Our target was the DUF2849 domain-containing protein from Ferrovibrio.

Target sequence: MAKAPKLNSQPQIVTANDLRSGDTVYLTVTGGWTRRIAEAAVVANVEAGAALLAEAEAQAKQNIVVAPYLIPVDASVTPPKPIQYREVLRAEGPSTETRPAA

Starting antibody Fv, numbered sequentially along each chain: VH: QVQLVQSGAEVKKPGASVKVSCKASGYTFTSDAINWMRQAPGQGLEWMGWIYPSSGVTTYADKFQGRVTFTLDTSISTAYMELSRLRSDDTAVYYCARAVYGSDVRFVFDIWGQGTLVTVSS VL: DVVMTQSPLSLPVTLGQPASISCRSSQSLVPSDGNNFLHWYLQKPGQSPQLLIYEASKRASGVPDRFSGSGSGTDFTLKISRVEAEDVGVYYCMQKLPFKYTFGQGTKLEIK

Predicted structure:
Amino acid sequence: MAKAPKLNSQPQIVTANDLRSGDTVYLTVTGGWTRRIAEAAVVANVEAGAALLAEAEAQAKQNIVVAPYLIPVDASVTPPKPIQYREVLRAEGPSTETRPAA
Amino acid sequence: QVQLVQSGAEVKKPGASVKVSCKASGYTFTSDAINWMRQAPGQGLEWMGWIYPSSGVTTYADKFQGRVTFTLDTSISTAYMELSRLRSDDTAVYYCARAVYGSDVRFVFDIWGQGTLVTVSS
Amino acid sequence: DVVMTQSPLSLPVTLGQPASISCRSSQSLVPSDGNNFLHWYLQKPGQSPQLLIYEASKRASGVPDRFSGSGSGTDFTLKISRVEAEDVGVYYCMQKLPFKYTFGQGTKLEIK
């Protein structure tokens, strides 16, 4: 029996880059963008993420963000932790925004 | 001039389906989501869902999930809302509206169709 | 589910007097970037709704300055400083939610 792709069945969030600053951003439940992954809207899987991604793509066409895409996260921890290490590095990387103390 | 023009009034029997059209003009049809609302006589506005024309992705309000279908014909810049298994309490004026996704204003319905009365009666 | 509750539902007003309409959401949805996607629409008799106030406090194009919006978190207010005959209709607040929208019940403004 072939293994199903585990990443598509994991919870998902939408990430992009802010057009002006280039910072890594995450789509929130209100449809805004945050630099804080803790505020990201989480959906159950890739299929449930389609509407979230469509709203993000509409905003990218209006030059708010660049290259929005779904990423899998471990939502059993707080804040959600990206499953792919590349995305962990993006979440923890430099930002032009002053971050609140953890 | 940006416009959304809807199809004419319909009279249906319980158990039938209705399909309302919403034709866009004066803007790039694929740039903004089309939202559907309804308003029963003497009642408030109720959001039914949206469709994003460039991808065809839909979202339906829970109340209508399983009974409503949004479709498109992009060649004529037209969105459709089909509601099945009609009941008398589906009698309402149905509206389409576009949602704005701009940098300074987002998620407002700035242009509305004129409304389509659907009457469901025996 | 988020519920938007308007008060009052019926608002008779004397011409030239102020009016105030309240909208309360069952939960706050203000992200850290401060964006607030709470909007107000006016539906005049026999017409489709039209945008009046966006993002709680910003007037849409062509809206007179006697209309103002305020509020944050869960509590929002629309004010009309001096009601005119053309202000008659039903006022709705609307909140953007994750991939969906929710309207308040509407407030019917009438001239006494």
């Amino acid at each position: 029996m072939a293994k199903a792709p585990k990443l598509n069945s994991q919870p998902q969030i939408v990430t992009a880059n802010d057009l002006r600053s280039g910072d890594t951003v995450y789509l929130t439940v209100t449809g805004g963008w945050t630099r804080r992954i803790a505020e990201a809207a989480v959906v159950a899987n890739v299929e449930a993420g389609a509407a979230l991604l469509a709203e993000a793509e509409a905003q990218a066409k209006q030059n708010i963000v660049v290259a929005p895409y779904l990423i899998p996260v471990d939502a059993s921890v707080t804040p959600p932790k990206p499953i792919q290490y590349r995305e962990v590095l993006r979440a923890e990387g430099p930002s032009t925004e002053t971050r609140p103390a953890a | 001039q940006v416009q959304l023009v809807q199809s004419g009034a319909e009279v249906k029997k319980p158990g039938a389906s209705v399909k309302v059209s919403c034709k866009a003009s004066g803007y790039t049809f694929t740039s903004d989501a089309i939202n559907w609302m309804r308003q029963a006589p003497g009642q408030g506005l109720e959001w039914m869902g949206w469709i994003y024309p460039s991808s065809g992705v839909t979202t339906y309000a829970d109340k209508f999930q399983g009974r409503v279908t949004f479709t498109l014909d992009t060649s004529i810049s037209t969105a459709y809302m089909e509601l099945s298994r009609l009941r008398s309490d589906d009698t309402a004026v149905y509206y389409c509206a576009r949602a704005v996704y701009g940098s300074d204003v987002r998620f407002v319905f700035d242009i509305w169709g004129q409304g389509t009365l659907v009457t469901v009666s025996s | 589910d988020v519920v938007m509750t308007q008060s009052p539902l019926s608002l008779p007003v004397t011409l030239g007097q102020p009016a105030s309409i309240s909208c309360r959401s069952s939960q706050s949805l203000v992200p850290s970037d401060g964006n607030n996607f709470l909007h107000w629409y006016l539906q005049k008799p026999g017409q489709s709704p039209q945008l009046l106030i966006y993002e709680a406090s910003k007037r849409a194009s062509g809206v007179p300055d006697r209309f103002s919006g305020s509020g944050s978190g869960t509590d929002f207010t629309l004010k009309i400083s001096r009601v005119e005959a053309e202000d008659v209709g039903v006022y709705y607040c609307m909140q953007k939610l994750p991939f969906k929208y929710t309207f308040g019940q509407g407030t019917k403004l009438e001239i006494k």

All the structures and effects that follow were computed predictions, and none was confirmed by experiment.

We began with heavy-chain Y52→I, in CDR-H2, which was predicted to be tolerated, with affinity essentially unchanged. The tyrosine had rested against A58 on a target helix, whereas the isoleucine met A54 and E55, about a turn earlier. Target E55 also gained a hydrogen bond from heavy-chain Y101 and a contact with heavy-chain F107. These gains may have made up for the missing ring. The starting antibody remained the parent sequence, meaning the best so far and the basis for the next variant.

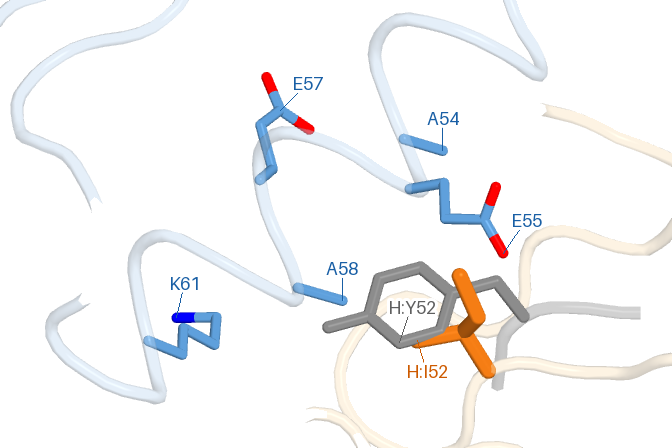
Heavy-chain Y52→I, with the old side chain in gray, the new one in orange, and target A54, E55, E57, A58 and K61 in blue. In every panel, a dashed line is a polar contact in that particular model; the discussion ignores those that don't recur across predictions.

Heavy-chain S103→R in CDR-H3 came together with light-chain F37→Q in CDR-L1, and predicted affinity rose. The serine had only grazed target I64. The longer arginine lay against that residue and hydrogen-bonded to the backbone of target N63, although this put its positive charge near target R20. On the light chain, glutamine kept the contact that phenylalanine had made with target T30. The arginine's reach was a plausible source of the gain, but neither mutation was tested alone. Both entered the parent sequence.

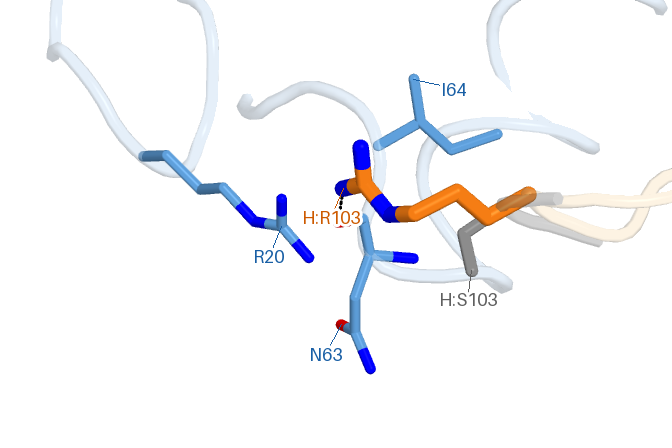
Heavy-chain S103→R, shown with target R20, N63 and I64.

With heavy-chain G102→Q and R103→N, neighbours in CDR-H3, predicted affinity fell steeply. In the parent sequence, the glycine had sat at the edge of target Q62 and I64, while the arginine engaged target N63 and I64. The variant could not be placed on the target with confidence, so there were no new contacts to interpret. Losing glycine's backbone freedom or arginine's length could each have mattered. The pair was discarded.

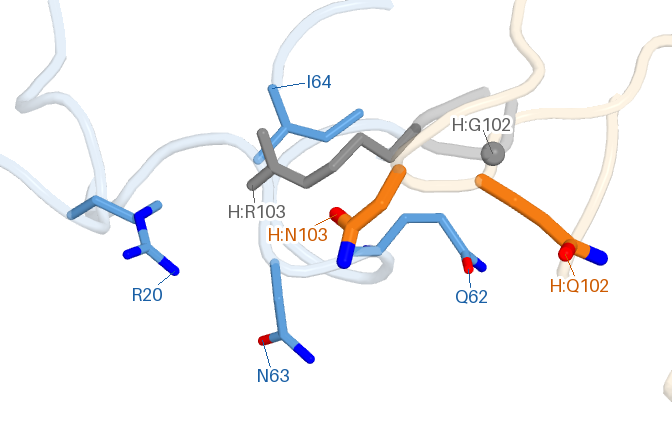
Heavy-chain G102→Q and R103→N, with target R20, Q62, N63 and I64.

Light-chain P98→L, a single mutation in CDR-L3, was predicted to be strongly advantageous. Proline had touched V29 in a target loop. Leucine kept that contact, extended to target L52, and formed a hydrogen bond between its own backbone and that of V29. Remember that proline has no amide hydrogen to donate and that its ring restricts the backbone. Replacing it probably let the two backbones pair while supplying a larger hydrophobic side chain for a hydrophobic patch. The leucine was carried forward.

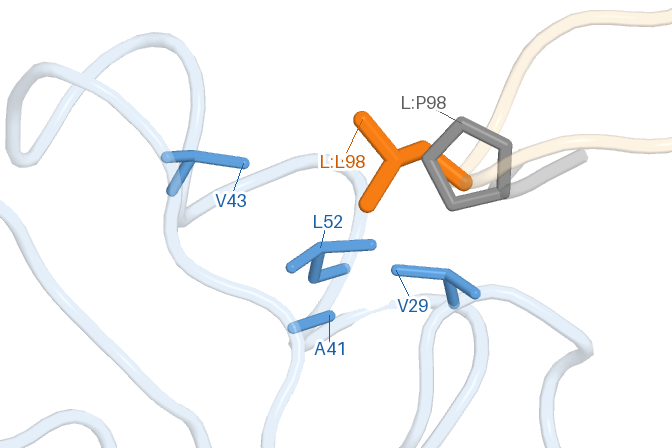
A close-up of light-chain P98→L and target V29, A41, V43 and L52.

The next variant combined heavy-chain R103→H with light-chain S32→G in CDR-L1, and it was predicted to be damaging. Histidine still leaned on target I64 but lacked the hydrogen bond to the N63 backbone. Glycine, having no hydroxyl, gave up the serine's hydrogen bond to target E39. Light-chain D33 found new hydrogen bonds to target T30 and the backbone of target G32, apparently without making up the difference. Either mutation could have been responsible, and neither was kept.

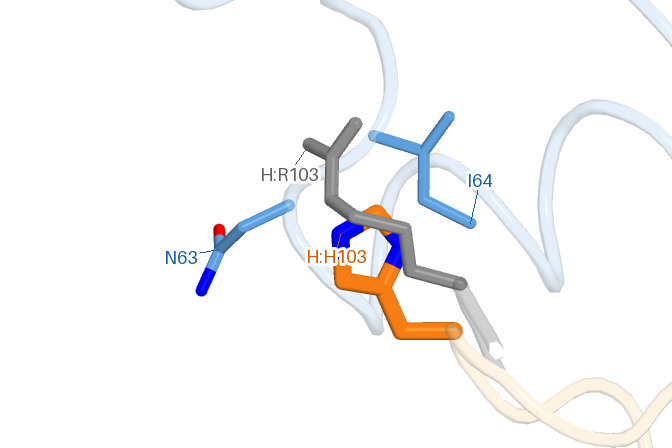
Heavy-chain R103→H, drawn with target N63 and I64.

For heavy-chain W50→M in CDR-H2, predicted affinity fell sharply. The tryptophan had covered A51, A54 and E55 on the target helix, where the small alanines left room for a broad, flat ring. Methionine made no lasting contact with the target. The change also reached across the interface, as light-chain L29, L98 and F99 lost their contacts with target T30, L52 and A51, respectively. New hydrogen bonds from heavy-chain S31 and Y52 did not rescue the variant. The tryptophan seemed to help seat the whole antibody, and it stayed.

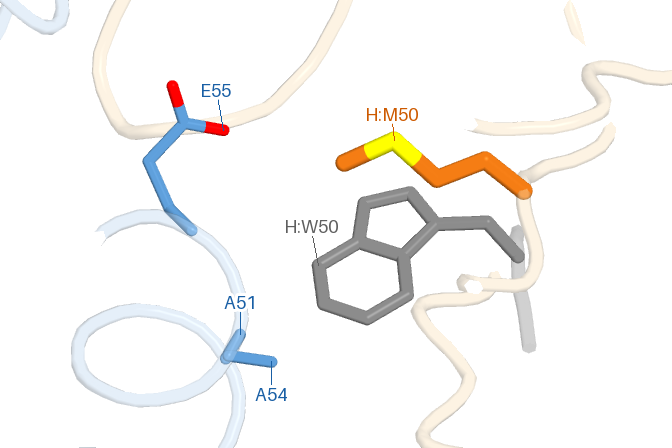
Heavy-chain W50→M, with target A51, A54 and E55.

What about heavy-chain Y101→K, in CDR-H3? This was predicted to be severely damaging. The tyrosine had lain across target E55 and A58. You might expect a lysine to pair with that glutamate, but no salt bridge appeared, and it merely brushed target A58 and Q62. Heavy-chain Y52 picked up a contact with target E55, while heavy-chain W50 lost target A54. The site appeared to value the ring's surface more than a complementary charge, so the parent sequence was unchanged.

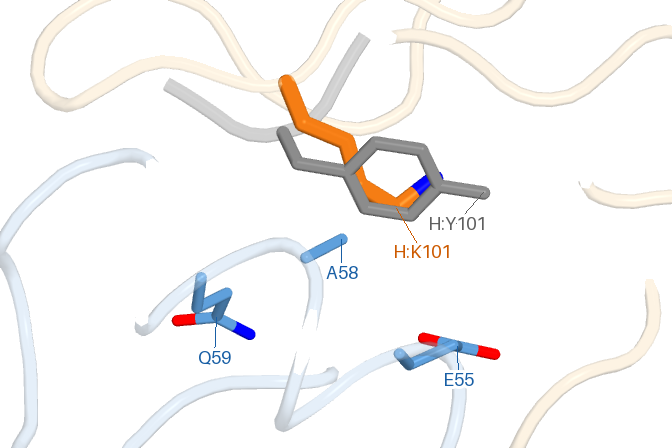
A close-up of heavy-chain Y101→K and target E55, A58 and Q59.

Heavy-chain Y52→K was paired with light-chain S32→I, and predicted affinity fell a long way. In the parent sequence, the tyrosine now spanned target A54 and A58. Lysine stayed against A54 and hydrogen-bonded to its backbone, but let go of A58. The isoleucine traded serine's hydrogen bond to target E39 for simple contact with target T28 and E39. Nearby, light-chain D33 gained a hydrogen bond to the backbone of target W33, and light-chain L29 lost target T30. The cost could not be divided between the two mutations, and both were dropped.

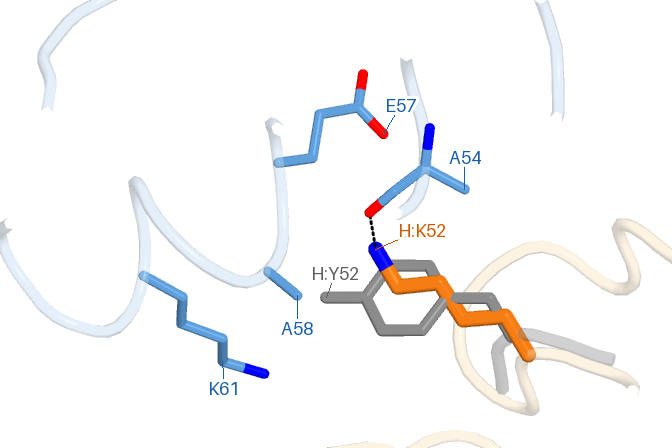
Heavy-chain Y52→K, shown with target A54, E57, A58 and K61.

In CDR-H1, heavy-chain S31→D and D32→Y were together predicted to be advantageous. The serine had only skimmed target A58 and K61, and the original aspartate had no stable partner on the target. In effect, the negative charge moved back one position, where it formed a salt bridge with target K61, and the new tyrosine reached target Q62 with a hydrogen bond. These polar contacts presumably outweighed the lost contact between heavy-chain Y101 and target E55, though their separate contributions were unknown. This variant became the parent sequence.

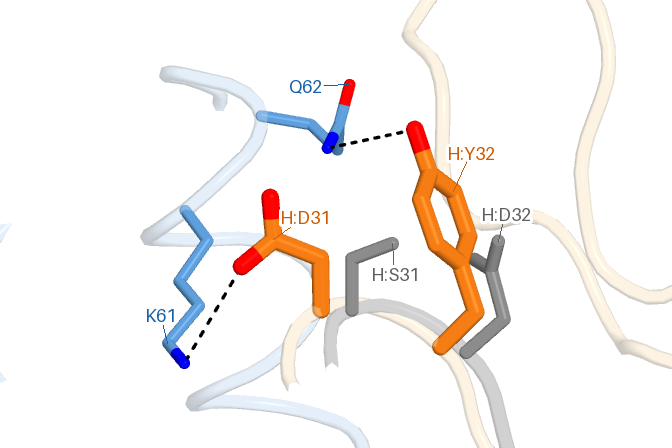
Heavy-chain S31→D and D32→Y, with target K61 and Q62.

Heavy-chain F107→S, in CDR-H3, brought a large fall in predicted affinity. The phenyl ring had bridged G31 on a target strand and E55 on the helix, and the small serine held on to neither. Heavy-chain W50 also lost target E55, and the CDR-H1 bonds to target K61 and Q62 disappeared. Although heavy-chain Y52 and Y101 made some new contacts, the pattern suggested that the ring's bulk helped position the surrounding loops. Phenylalanine was retained.

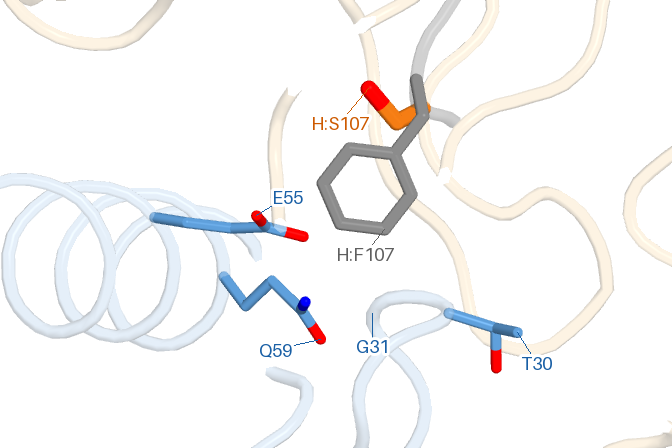
Heavy-chain F107→S, drawn with target T30, G31, E55 and Q59.

A variant carrying heavy-chain D31→Y and light-chain Q37→H was predicted to be highly damaging. Tyrosine still touched target K61 but could not form the salt bridge, and heavy-chain S54 lost its hydrogen bond to the same lysine. Histidine contacted target T30 just as glutamine had, and heavy-chain R106 gained contact with target I64. The loss of polar partners for K61 was the most visible explanation, although a cost from the histidine could not be excluded. The parent sequence stood.

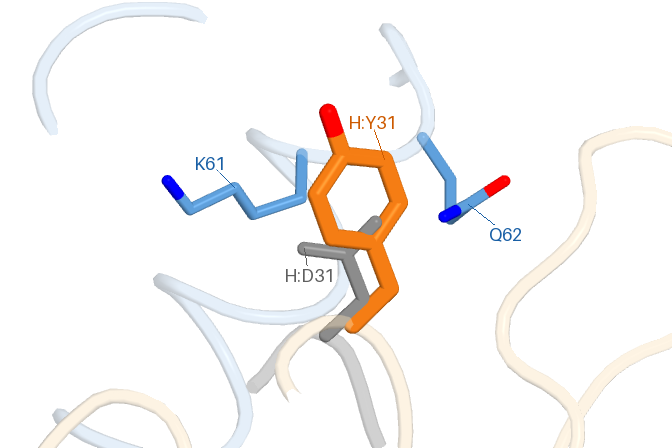
A close-up of heavy-chain D31→Y and target K61 and Q62.

When heavy-chain F107→N was combined with light-chain V30→Q in CDR-L1, predicted affinity fell. Asparagine replaced the ring's contacts at target G31 and E55 with a hydrogen bond to the backbone of target T30. Heavy-chain R106 now engaged target G31, while heavy-chain Y32 lost its bond to target Q62. Neither residue at light-chain position 30 made sustained contact with the target. The replacement contacts may explain why the fall was smaller than with serine at heavy-chain position 107, but the second mutation blurred that comparison. Neither was adopted.

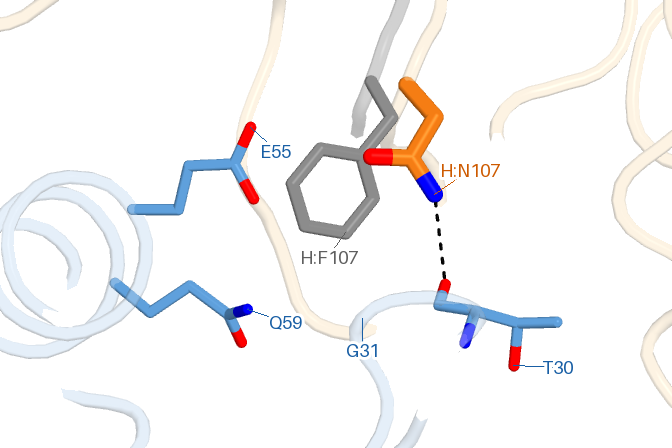
Heavy-chain F107→N, shown with target T30, G31, E55 and Q59.

Heavy-chain G102→W with light-chain S32→T was predicted to be tolerated, with no clear gain or loss. Tryptophan settled against target Q62, which glycine had scarcely reached. Threonine met target E39, where the serine by this stage made only a glancing contact. So glycine was evidently not essential at heavy-chain position 102, at least in this pairing, but the added contact brought no net benefit. The parent sequence stayed as it was.

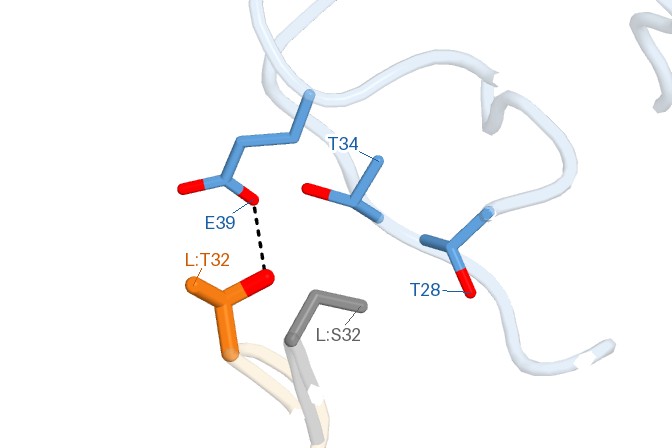
Light-chain S32→T, with target T28, T34 and E39.

Heavy-chain R103→Y and R106→Y exchanged two CDR-H3 arginines for tyrosines, and predicted affinity fell heavily. At position 103, tyrosine preserved the contacts with target R20 and I64 and the hydrogen bond to the N63 backbone, while removing the charge repulsion. At position 106, it lost the hydrogen bond to target Q59 and made only faint contact there and at target I64. That pointed toward heavy-chain R106 as the costlier loss, though no variant isolated it. Both arginines remained.

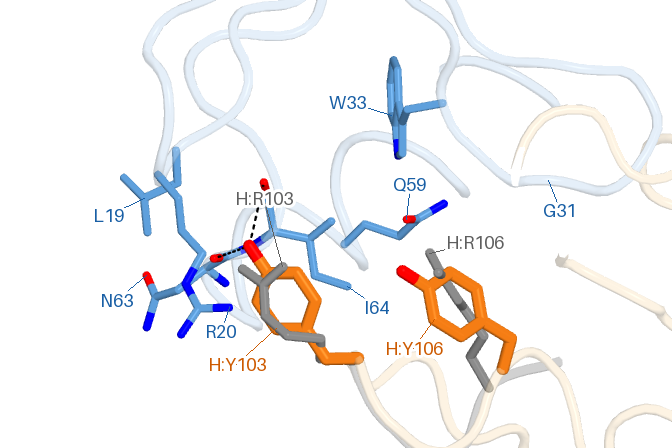
Heavy-chain R103→Y and R106→Y, drawn with target residues including R20, Q59, N63 and I64.

Heavy-chain Y52→I was then made again, on the current parent sequence, and this time it was predicted to be damaging. As before, isoleucine contacted target A54 and E55 without reaching A58, and heavy-chain Y101 hydrogen-bonded to target E55. Now, however, heavy-chain Y32 and S54 lost their hydrogen bonds to target Q62 and K61, and heavy-chain W50 lost target A54. The effect of the mutation thus depended on its background, perhaps because the ring supported the altered CDR-H1 loop. The tyrosine was kept.

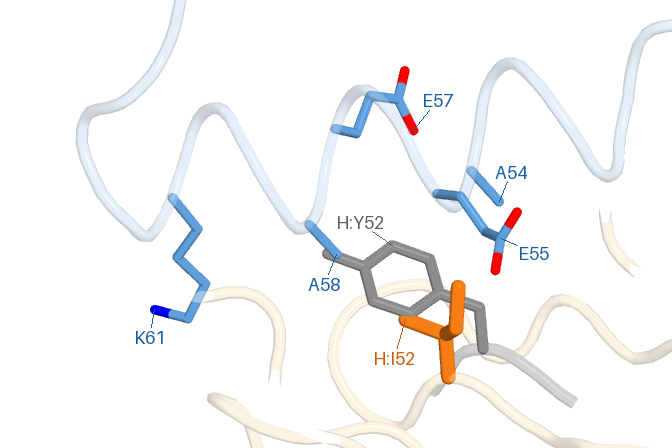
A close-up of heavy-chain Y52→I and target A54, E55, E57, A58 and K61.

The best design overall therefore carried heavy-chain S31→D, D32→Y and S103→R, with light-chain F37→Q and P98→L. Its predicted affinity was far above that of the starting antibody, and its interface was modelled with confidence.

Final sequence: VH: QVQLVQSGAEVKKPGASVKVSCKASGYTFTDYAINWMRQAPGQGLEWMGWIYPSSGVTTYADKFQGRVTFTLDTSISTAYMELSRLRSDDTAVYYCARAVYGRDVRFVFDIWGQGTLVTVSS VL: DVVMTQSPLSLPVTLGQPASISCRSSQSLVPSDGNNQLHWYLQKPGQSPQLLIYEASKRASGVPDRFSGSGSGTDFTLKISRVEAEDVGVYYCMQKLLFKYTFGQGTKLEIK

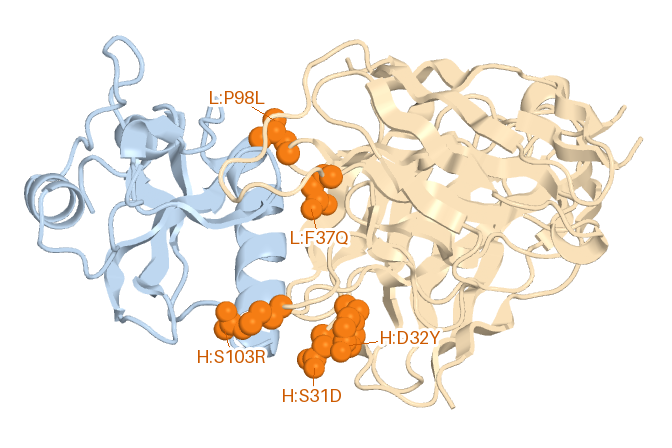
The whole final complex, with the target in pale blue, the antibody in pale orange and the side chains that differ from the start as orange spheres.

So what did this target want from a binder? The predictions favored aromatic rings at heavy-chain positions 50, 52, 101 and 107, laid along the target helix from A51 to Q59. They favored leucine over proline at light-chain position 98, where it offered a backbone hydrogen bond to target V29 and joined light-chain F99 against target L52.

Around that core, they favored matched polar partners, on evidence from paired mutations: an acid at heavy-chain position 31 for target K61, a tyrosine at heavy-chain position 32 for target Q62, and long hydrogen-bond donors at heavy-chain positions 103 and 106 for the target's N63 backbone and Q59. Light-chain K96 also formed a salt bridge with target E55, though it was never varied. The changes to avoid were replacing the central rings with smaller or more flexible side chains, and giving up a salt bridge or hydrogen bond at the rim for mere contact.